# Fitting a minibinder to a bacterial Ig-like domain

A phenylalanine on a beta strand offered a flat, oily surface amid charged side chains and exposed backbone. It belonged to the target, a bacterial Ig-like domain-containing protein from unclassified Gemmatimonadota, and against it lay a helical minibinder of 94 residues. All structures and outcomes described here were predicted by computer, and none was checked in the laboratory.

Target sequence: MRIRYSNVVRVLLTAVASACFTGTGSGLTGISGGDNGGSTTAPVLGFFVQPNSANAGQVISPPVEVVVRDSVGSIDSSFTESVTVGLASNPTGASLSGATLVRPVNGIATFSTLRIDKAGTYTLQASASDAATVTSTAFSIATVTTP

Starting binder: DEYKLEMLYRFLIEVNGYSEEEAKEYVRNYRIAYENVEDEELRKVLEKKLTDVYIVYRKYRKNPSYYKSEANFENIREYGRRLVKLLEALLEAQ

Backbone model:
């Protein structure tokens, strides 16, 4: 049996790669303004472990993870530039603290010390050199008050 | 290489929910596809997809509780699904 490069195989391989991108997130650019300035070789970020709900001042656990992918959706283990996380929406004026700038290991950056100081509903935004930003799912920070 | 294939076998069972016989079949399908692909770039894609599964499986085994939520579990499950679909497409296209 021989597997040859063909138009059918190219179409199927492209469809598999596209389905993966669709299944893990939608935008390849960080700014949705109707202008697609991104390169096809640019790294693509995704939240691999989403931020979980926590109490104000408590470390967000499990650690948030951001994966760096190449243009075909594979993990870019050669990417060594730092990944930065910040608040994407901050209606309360809360502070995001902990190590917010992390260098990936095997293409995955792990944020194990993040905390937010005010109750509210938030999303995180991840960024890296030459990559469009990506936004996490929403999560809640609760006030823990004990009389 | 054989270590990564063992990890693929375990991943397909533990994460994707395949039976042992199905997982053995997909590992066998990987070997067949890898040996018969003539396009060097496509061979590199196969290697890279296997390496992705290996990386993800190590992280899953180290901290399984990180992936309990459906969103997080779907992120890891997708890597096995993508490799299986690629193998099916390659073997069907000969």
């Amino acid at each position: 049996m021989r597997i040859r490069y063909s138009n059918v195989v190219r179409v199927l391989l492209t469809a598999v790669a596209s389905a993966c991108f669709t299944g893990t997130g939608s935008g390849l650019t960080g700014i949705s303004g109707g202008d697609n300035g991104g390169s096809t070789t640019a790294p693509v970020l995704g939240f691999f472990v989403q931020p979980n709900s926590a109490n104000a001042g408590q470390v967000i656990s499990p650690p948030v993870e951001v994966v760096v992918r190449d243009s075909v959706g594979s993990i870019d283990s050669s990417f060594t530039e730092s990944v930065t996380v910040g608040l994407a929406s901050n209606p309360t004026g809360a502070s995001l603290s902990g190590a917010t700038l992390v260098r990936p290991v095997n293409g995955i950056a792990t944020f194990s010390t993040l905390r937010i100081d005010k109750a509210g509903t938030y999303t995180l935004q991840a960024s890296a050199s030459d990559a469009a930003t990506v936004t996490s799912t929403a999560f809640s920070i609760a006030t823990v008050t004990t009389p | 290489d054989e270590y990564k294939l063992e990890m693929l076998y375990r991943f397909l069972i533990e994460v994707n929910g395949y039976s042992e016989e199905e997982a053995k079949e997909y590992v066998r399908n990987y070997r067949i596809a890898y040996e018969n692909v003539e396009d060097e770039e496509l061979r590199k894609v196969l290697e890279k997809k296997l390496t992705d599964v290996y990386i993800v499986y190590r992280k899953y085994r180290k901290n399984p509780s990180y992936y309990k939520s459906e969103a997080n579990f779907e992120n890891i499950r997708e890597y096995g699904r993508r490799l299986v679909k690629l193998l099916e497409a390659l073997l069907e296209a000969q």

At the start, binder residues V56, Y67, N75, I76 and Y79 surrounded that phenylalanine, target F48. Each candidate was built from, and compared with, the best design so far, called the working design.

1. Y79F changed a helix 5 tyrosine that rested against target F48 and I75 and hydrogen-bonded to target R69. The modelled interface improved, and this became the working design. The phenylalanine lay against the same residues, while binder E78 gained a salt bridge to target R69. Binder K48 lost its salt bridge to target D70, and binder D52 its hydrogen bond to target S74. Removing the hydroxyl may have freed the arginine for a charged partner while preserving the ring's packing.

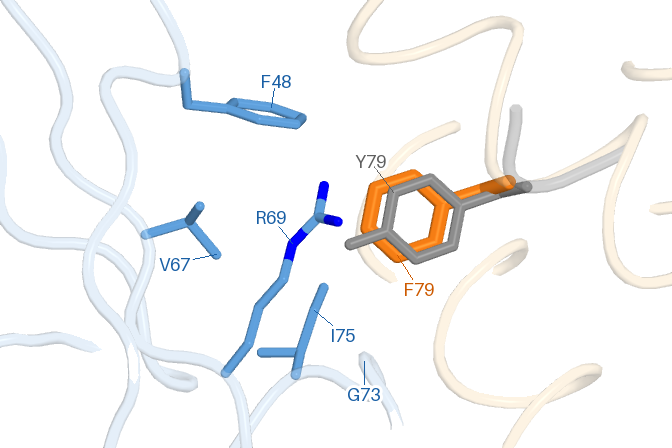
Y79F beside target F48, R69 and I75, with the old side chain gray, the new one orange and target residues blue. Throughout, dashed lines are the polar contacts of just the one model drawn; the description keeps to bonds found in a majority of the models.

2. Y67R+I76A+E78K altered a tyrosine that touched target F48 and V49 and hydrogen-bonded to E65, an isoleucine on target F48, and the glutamate paired with target R69. The modelled interface deteriorated sharply. The binder could not be placed reliably, so its new contacts were unknown. Thinner hydrophobic cover and a positive charge facing an arginine were both plausible causes.

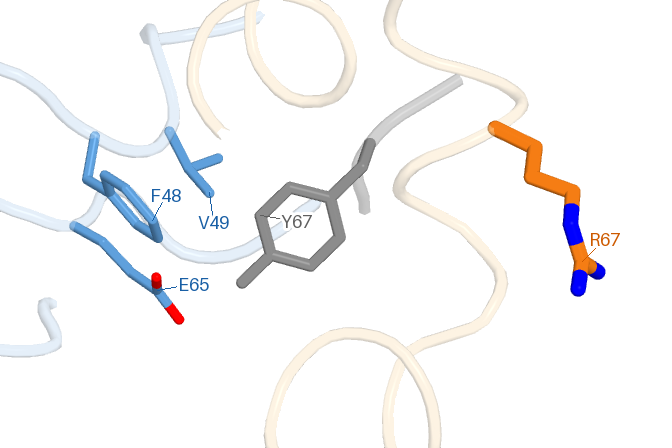
Y67R overlaid on the earlier design's pose, with target F48, V49 and E65.

3. D52M+N75W replaced an aspartate that lay against target S74 and I75, bonding to the latter's backbone, and an asparagine that bonded to the backbone of target F47 and F48. A large deterioration of the modelled interface followed, with no dependable arrangement of the chains. Neither bulky replacement was likely to reproduce those close polar contacts, though their effects could not be separated.

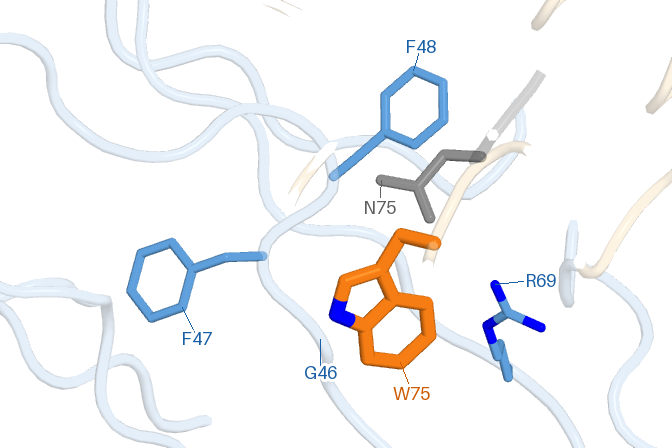
N75W near target F47, F48 and R69.

4. In K48R+V56M+A71Q, the original lysine touched target S74 and bonded to the I75 backbone, the valine sat on target F48, and the alanine grazed target Q50. The modelled interface deteriorated greatly. Binder R48 paired with target D70, M56 reached target F48 and I75, and Q71 met target Q50. However, binder Y67 and E78 lost their links to target E65 and R69, which may have outweighed the additions.

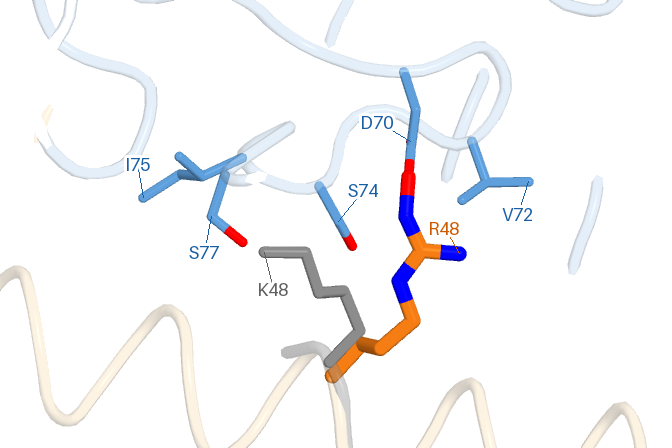
K48R with target D70, S74 and I75.

5. E38D+V56M shortened a loop glutamate that had no stable partner and again replaced the valine on target F48. Here too the modelled interface deteriorated badly. Methionine touched target F48 and I75, and binder Y67 again lost its hydrogen bond to target E65. The repeated pattern suggested that a longer side chain at 56 disturbed its neighbours, although V56M was never tried alone.

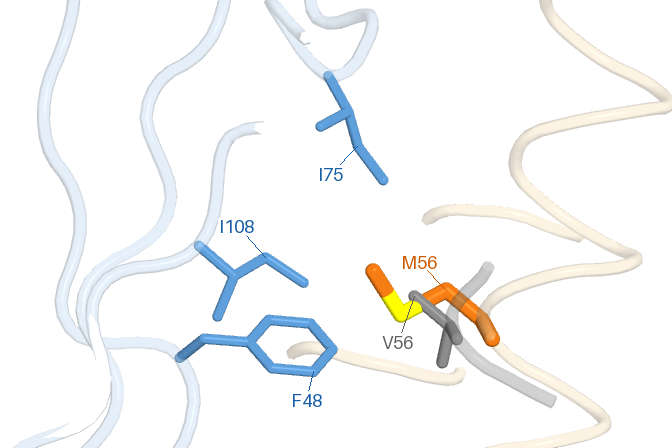
V56M among target F48, I75 and I108.

6. D52I exchanged the helix 3 aspartate that nestled against target S74 and I75 and bonded to the I75 backbone. This single substitution made the modelled interface deteriorate severely, leaving no trustworthy placement. An isoleucine side chain cannot accept a hydrogen bond, so the target loop probably needed a polar partner here.

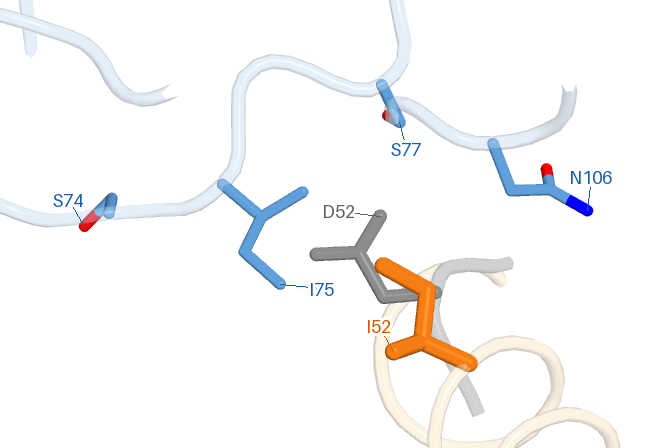
D52I beside target S74, I75 and N106.

7. K49R+A71E changed a lysine that only brushed target V72 and S74, and the alanine just within reach of target Q50. The modelled interface improved, and both substitutions entered the working design. Binder R49 made no lasting contact, whereas E71 leaned on target Q50 and hydrogen-bonded to it. A carboxylate suits a glutamine's amide, offering a possible explanation, but neither substitution was isolated.

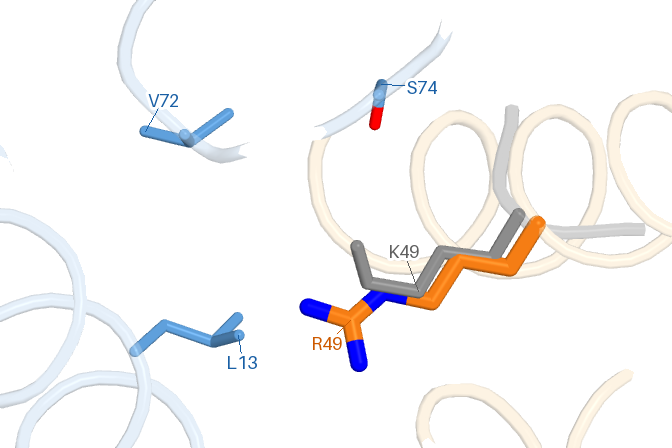
K49R with target V72 and S74.

8. L42V+K48Y replaced a leucine that skimmed target L13 and a lysine that now touched target S74 and bonded to S77 and the I75 backbone. The result was a steep deterioration of the modelled interface. Binder V42 had no stable partner, and Y48 kept only the contact with target S74. The binder shifted, bringing its R82 near target R69 and parting its I55 from target N106. Losing the lysine's hydrogen bonds may have loosened this edge.

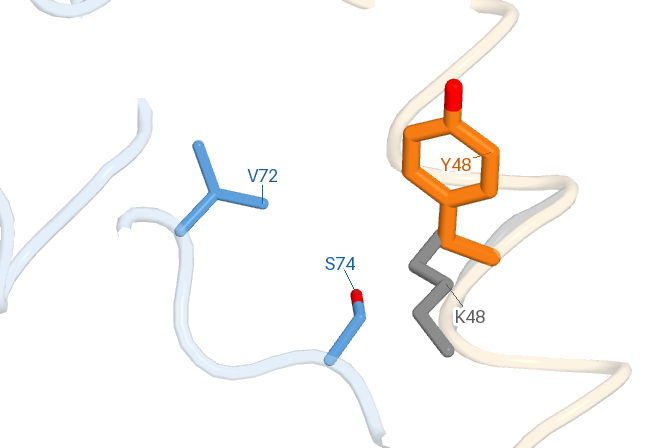
K48Y near target V72 and S74, with the old binder overlaid on the new pose.

9. R49V+I76L changed an arginine without a regular partner and the isoleucine on target F48. The modelled interface was essentially unchanged, so the working design stayed. Binder V49 was likewise unengaged, and L76 still touched target F48, suggesting that either hydrophobic isomer could fill that space.

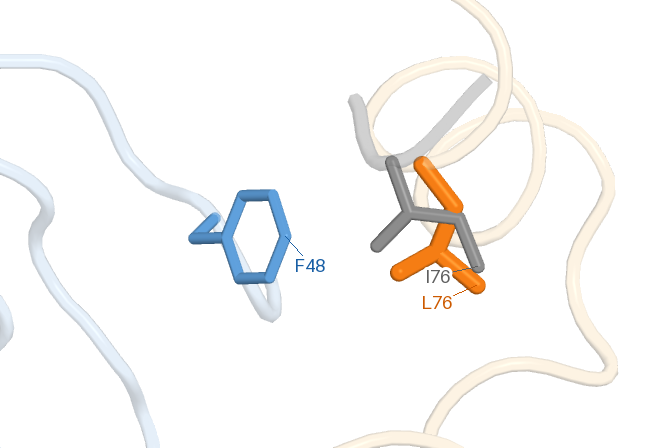
I76L next to target F48.

10. I76L+R82E revisited that isoleucine and replaced an arginine that touched target G73 and bonded to the V72 backbone. The modelled interface held level, and neither substitution was kept. Binder L76 stayed on target F48, E82 met target V16, and R49 took up a bond to the target V72 backbone. That gain may have helped offset losses elsewhere, including binder E78's salt bridge.

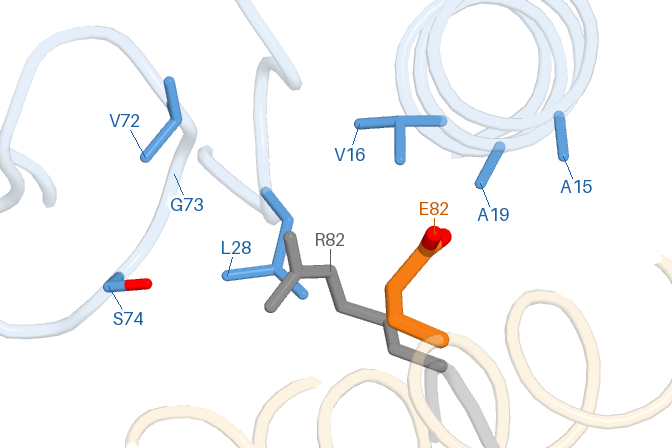
R82E with target V16, V72 and G73.

11. K59Y+E70P replaced a lysine that paired with target E65 and lay against I108, plus a glutamate with no consistent contact. Little changed in the quality of the modelled interface, and the candidate was set aside. Binder Y59 retained target I108 and bonded to the target V105 backbone, perhaps compensating for the salt bridge. Binder P70 remained uninvolved.

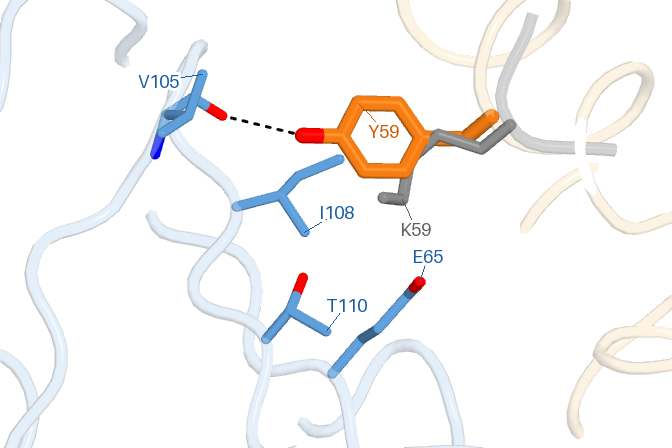
K59Y among target E65, V105 and I108.

12. E41K+R82M+L86Y altered an unengaged glutamate, the arginine at target V72 and G73, and a leucine that grazed target L13. The modelled interface came out about even, and the working design stood. Binder K41 found no partner, M82 touched target F21, and Y86 touched target A17. Contacts appeared near the target's N-terminus while binder I55 and E71 lost interactions at the main site, possibly an even trade.

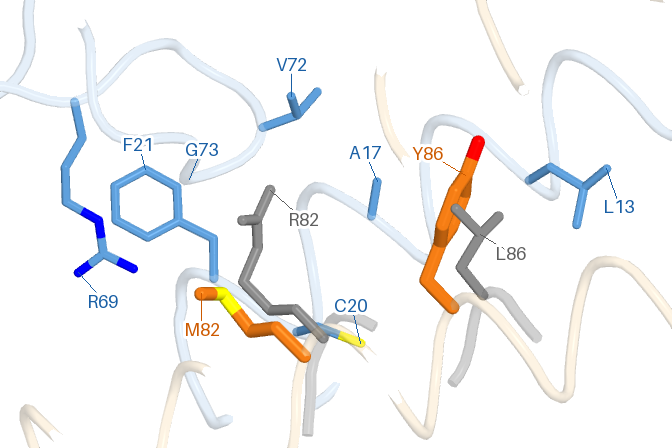
R82M+L86Y with target A17, F21, V72 and G73.

13. L86Y alone changed the leucine at the fringe of target L13. The modelled interface neither improved nor deteriorated appreciably, and leucine was retained. The tyrosine made similarly faint contact, although the binder shifted and its R82 approached target R69. Position 86 appeared to contribute little.

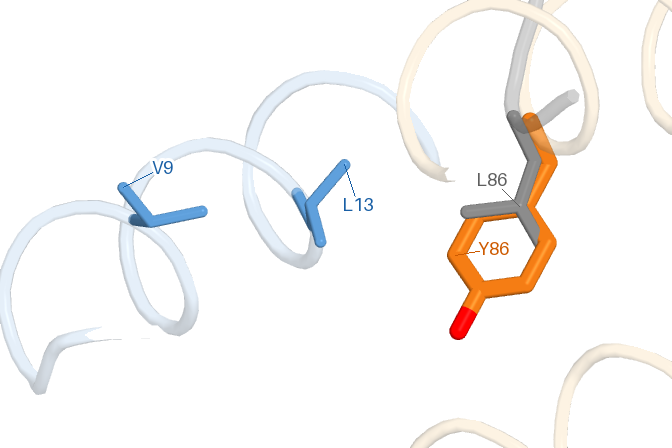
L86Y near target V9 and L13.

14. K59F+A93L replaced the lysine at target E65 and I108, and an alanine with no persistent contact. With the modelled interface about the same, neither was carried forward. Binder L93 stayed unengaged, F59 rested on target I108, and L42 gained contact with target Y5. The salt bridge at 59 thus seemed dispensable when the packing remained.

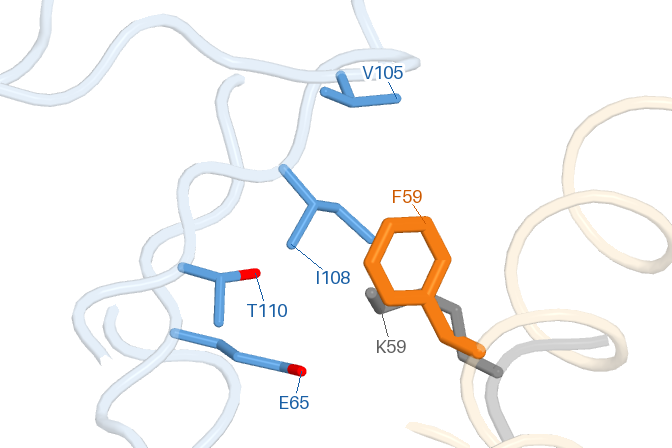
K59F beside target E65 and I108.

15. V45K+K59R+K85E changed that same lysine at target E65 and I108, along with two residues lacking stable contacts. The modelled interface improved, and all three substitutions joined the working design. The binder shifted, with R59 keeping the salt bridge and packing while adding a hydrogen bond to target T110. Binder K45 and E85 found no partners. Arginine's broad, charged tip may have bridged the polar residues better, though indirect help from the other substitutions remained possible.

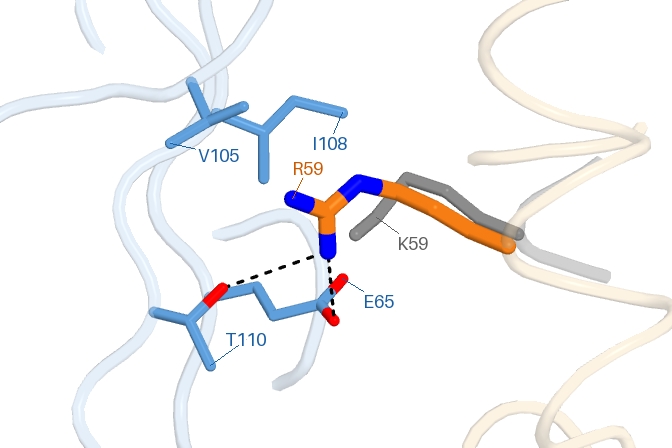
K59R with target E65, I108 and T110.

16. R59K+N75Q reverted the arginine spanning target E65, I108 and T110, and lengthened the asparagine bonded to the backbone of target F47 and F48. The modelled interface deteriorated heavily. In a shifted complex, binder K59 lacked the bond to target T110, and Q75 touched target F48 without the backbone bonds. Since lysine had served in earlier working designs, glutamine's extra length was the likelier main cause.

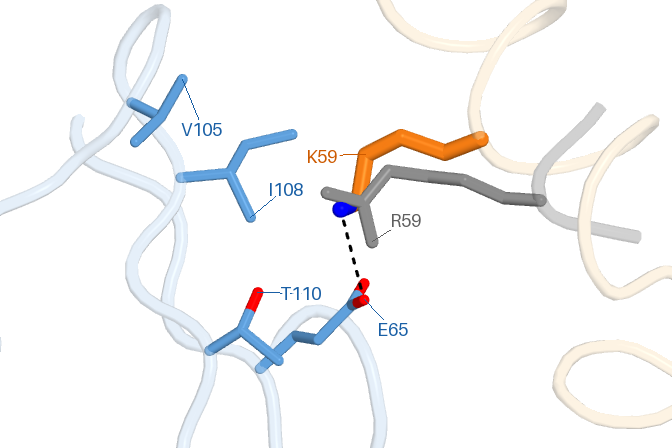
R59K with target E65, I108 and T110.

The best design overall was candidate 15, carrying V45K+K49R+K59R+A71E+Y79F+K85E. Its modelled interface was greatly improved over the start and was predicted with confidence.

Final binder: DEYKLEMLYRFLIEVNGYSEEEAKEYVRNYRIAYENVEDEELRKKLEKRLTDVYIVYRRYRKNPSYYKSEENFENIREFGRRLVELLEALLEAQ

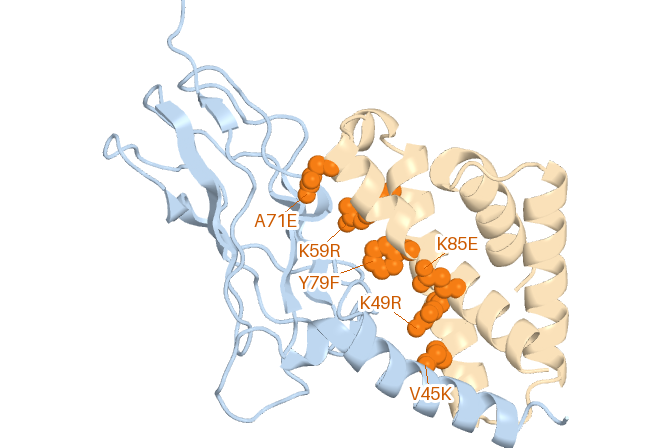
The final complex, with the target pale blue, the binder pale orange and side chains that differ from the start as orange spheres.

The predictions favored a binder that enclosed target F48 with V56, Y67, I76 and F79. Phenylalanine outperformed tyrosine at 79, and leucine was tolerated at 76. Around this hydrophobic centre, they favored short polar side chains that met the target's backbone: asparagine at binder 75 for target F47 and F48, and aspartate at binder 52 for target I75, with binder K48 on the same loop.

At the rim, the preferred design placed arginine at binder 59 against target E65, I108 and T110, and glutamates at binder 71 and 78 against target Q50 and R69. Extra contacts with the target's N-terminal stretch brought no predicted net gain. The changes to avoid, judging mostly from combined substitutions, were hydrophobic residues at binder 52, larger ones at 48, 56 or 75, and stripping the cover from target F48 while turning a positive charge toward target R69.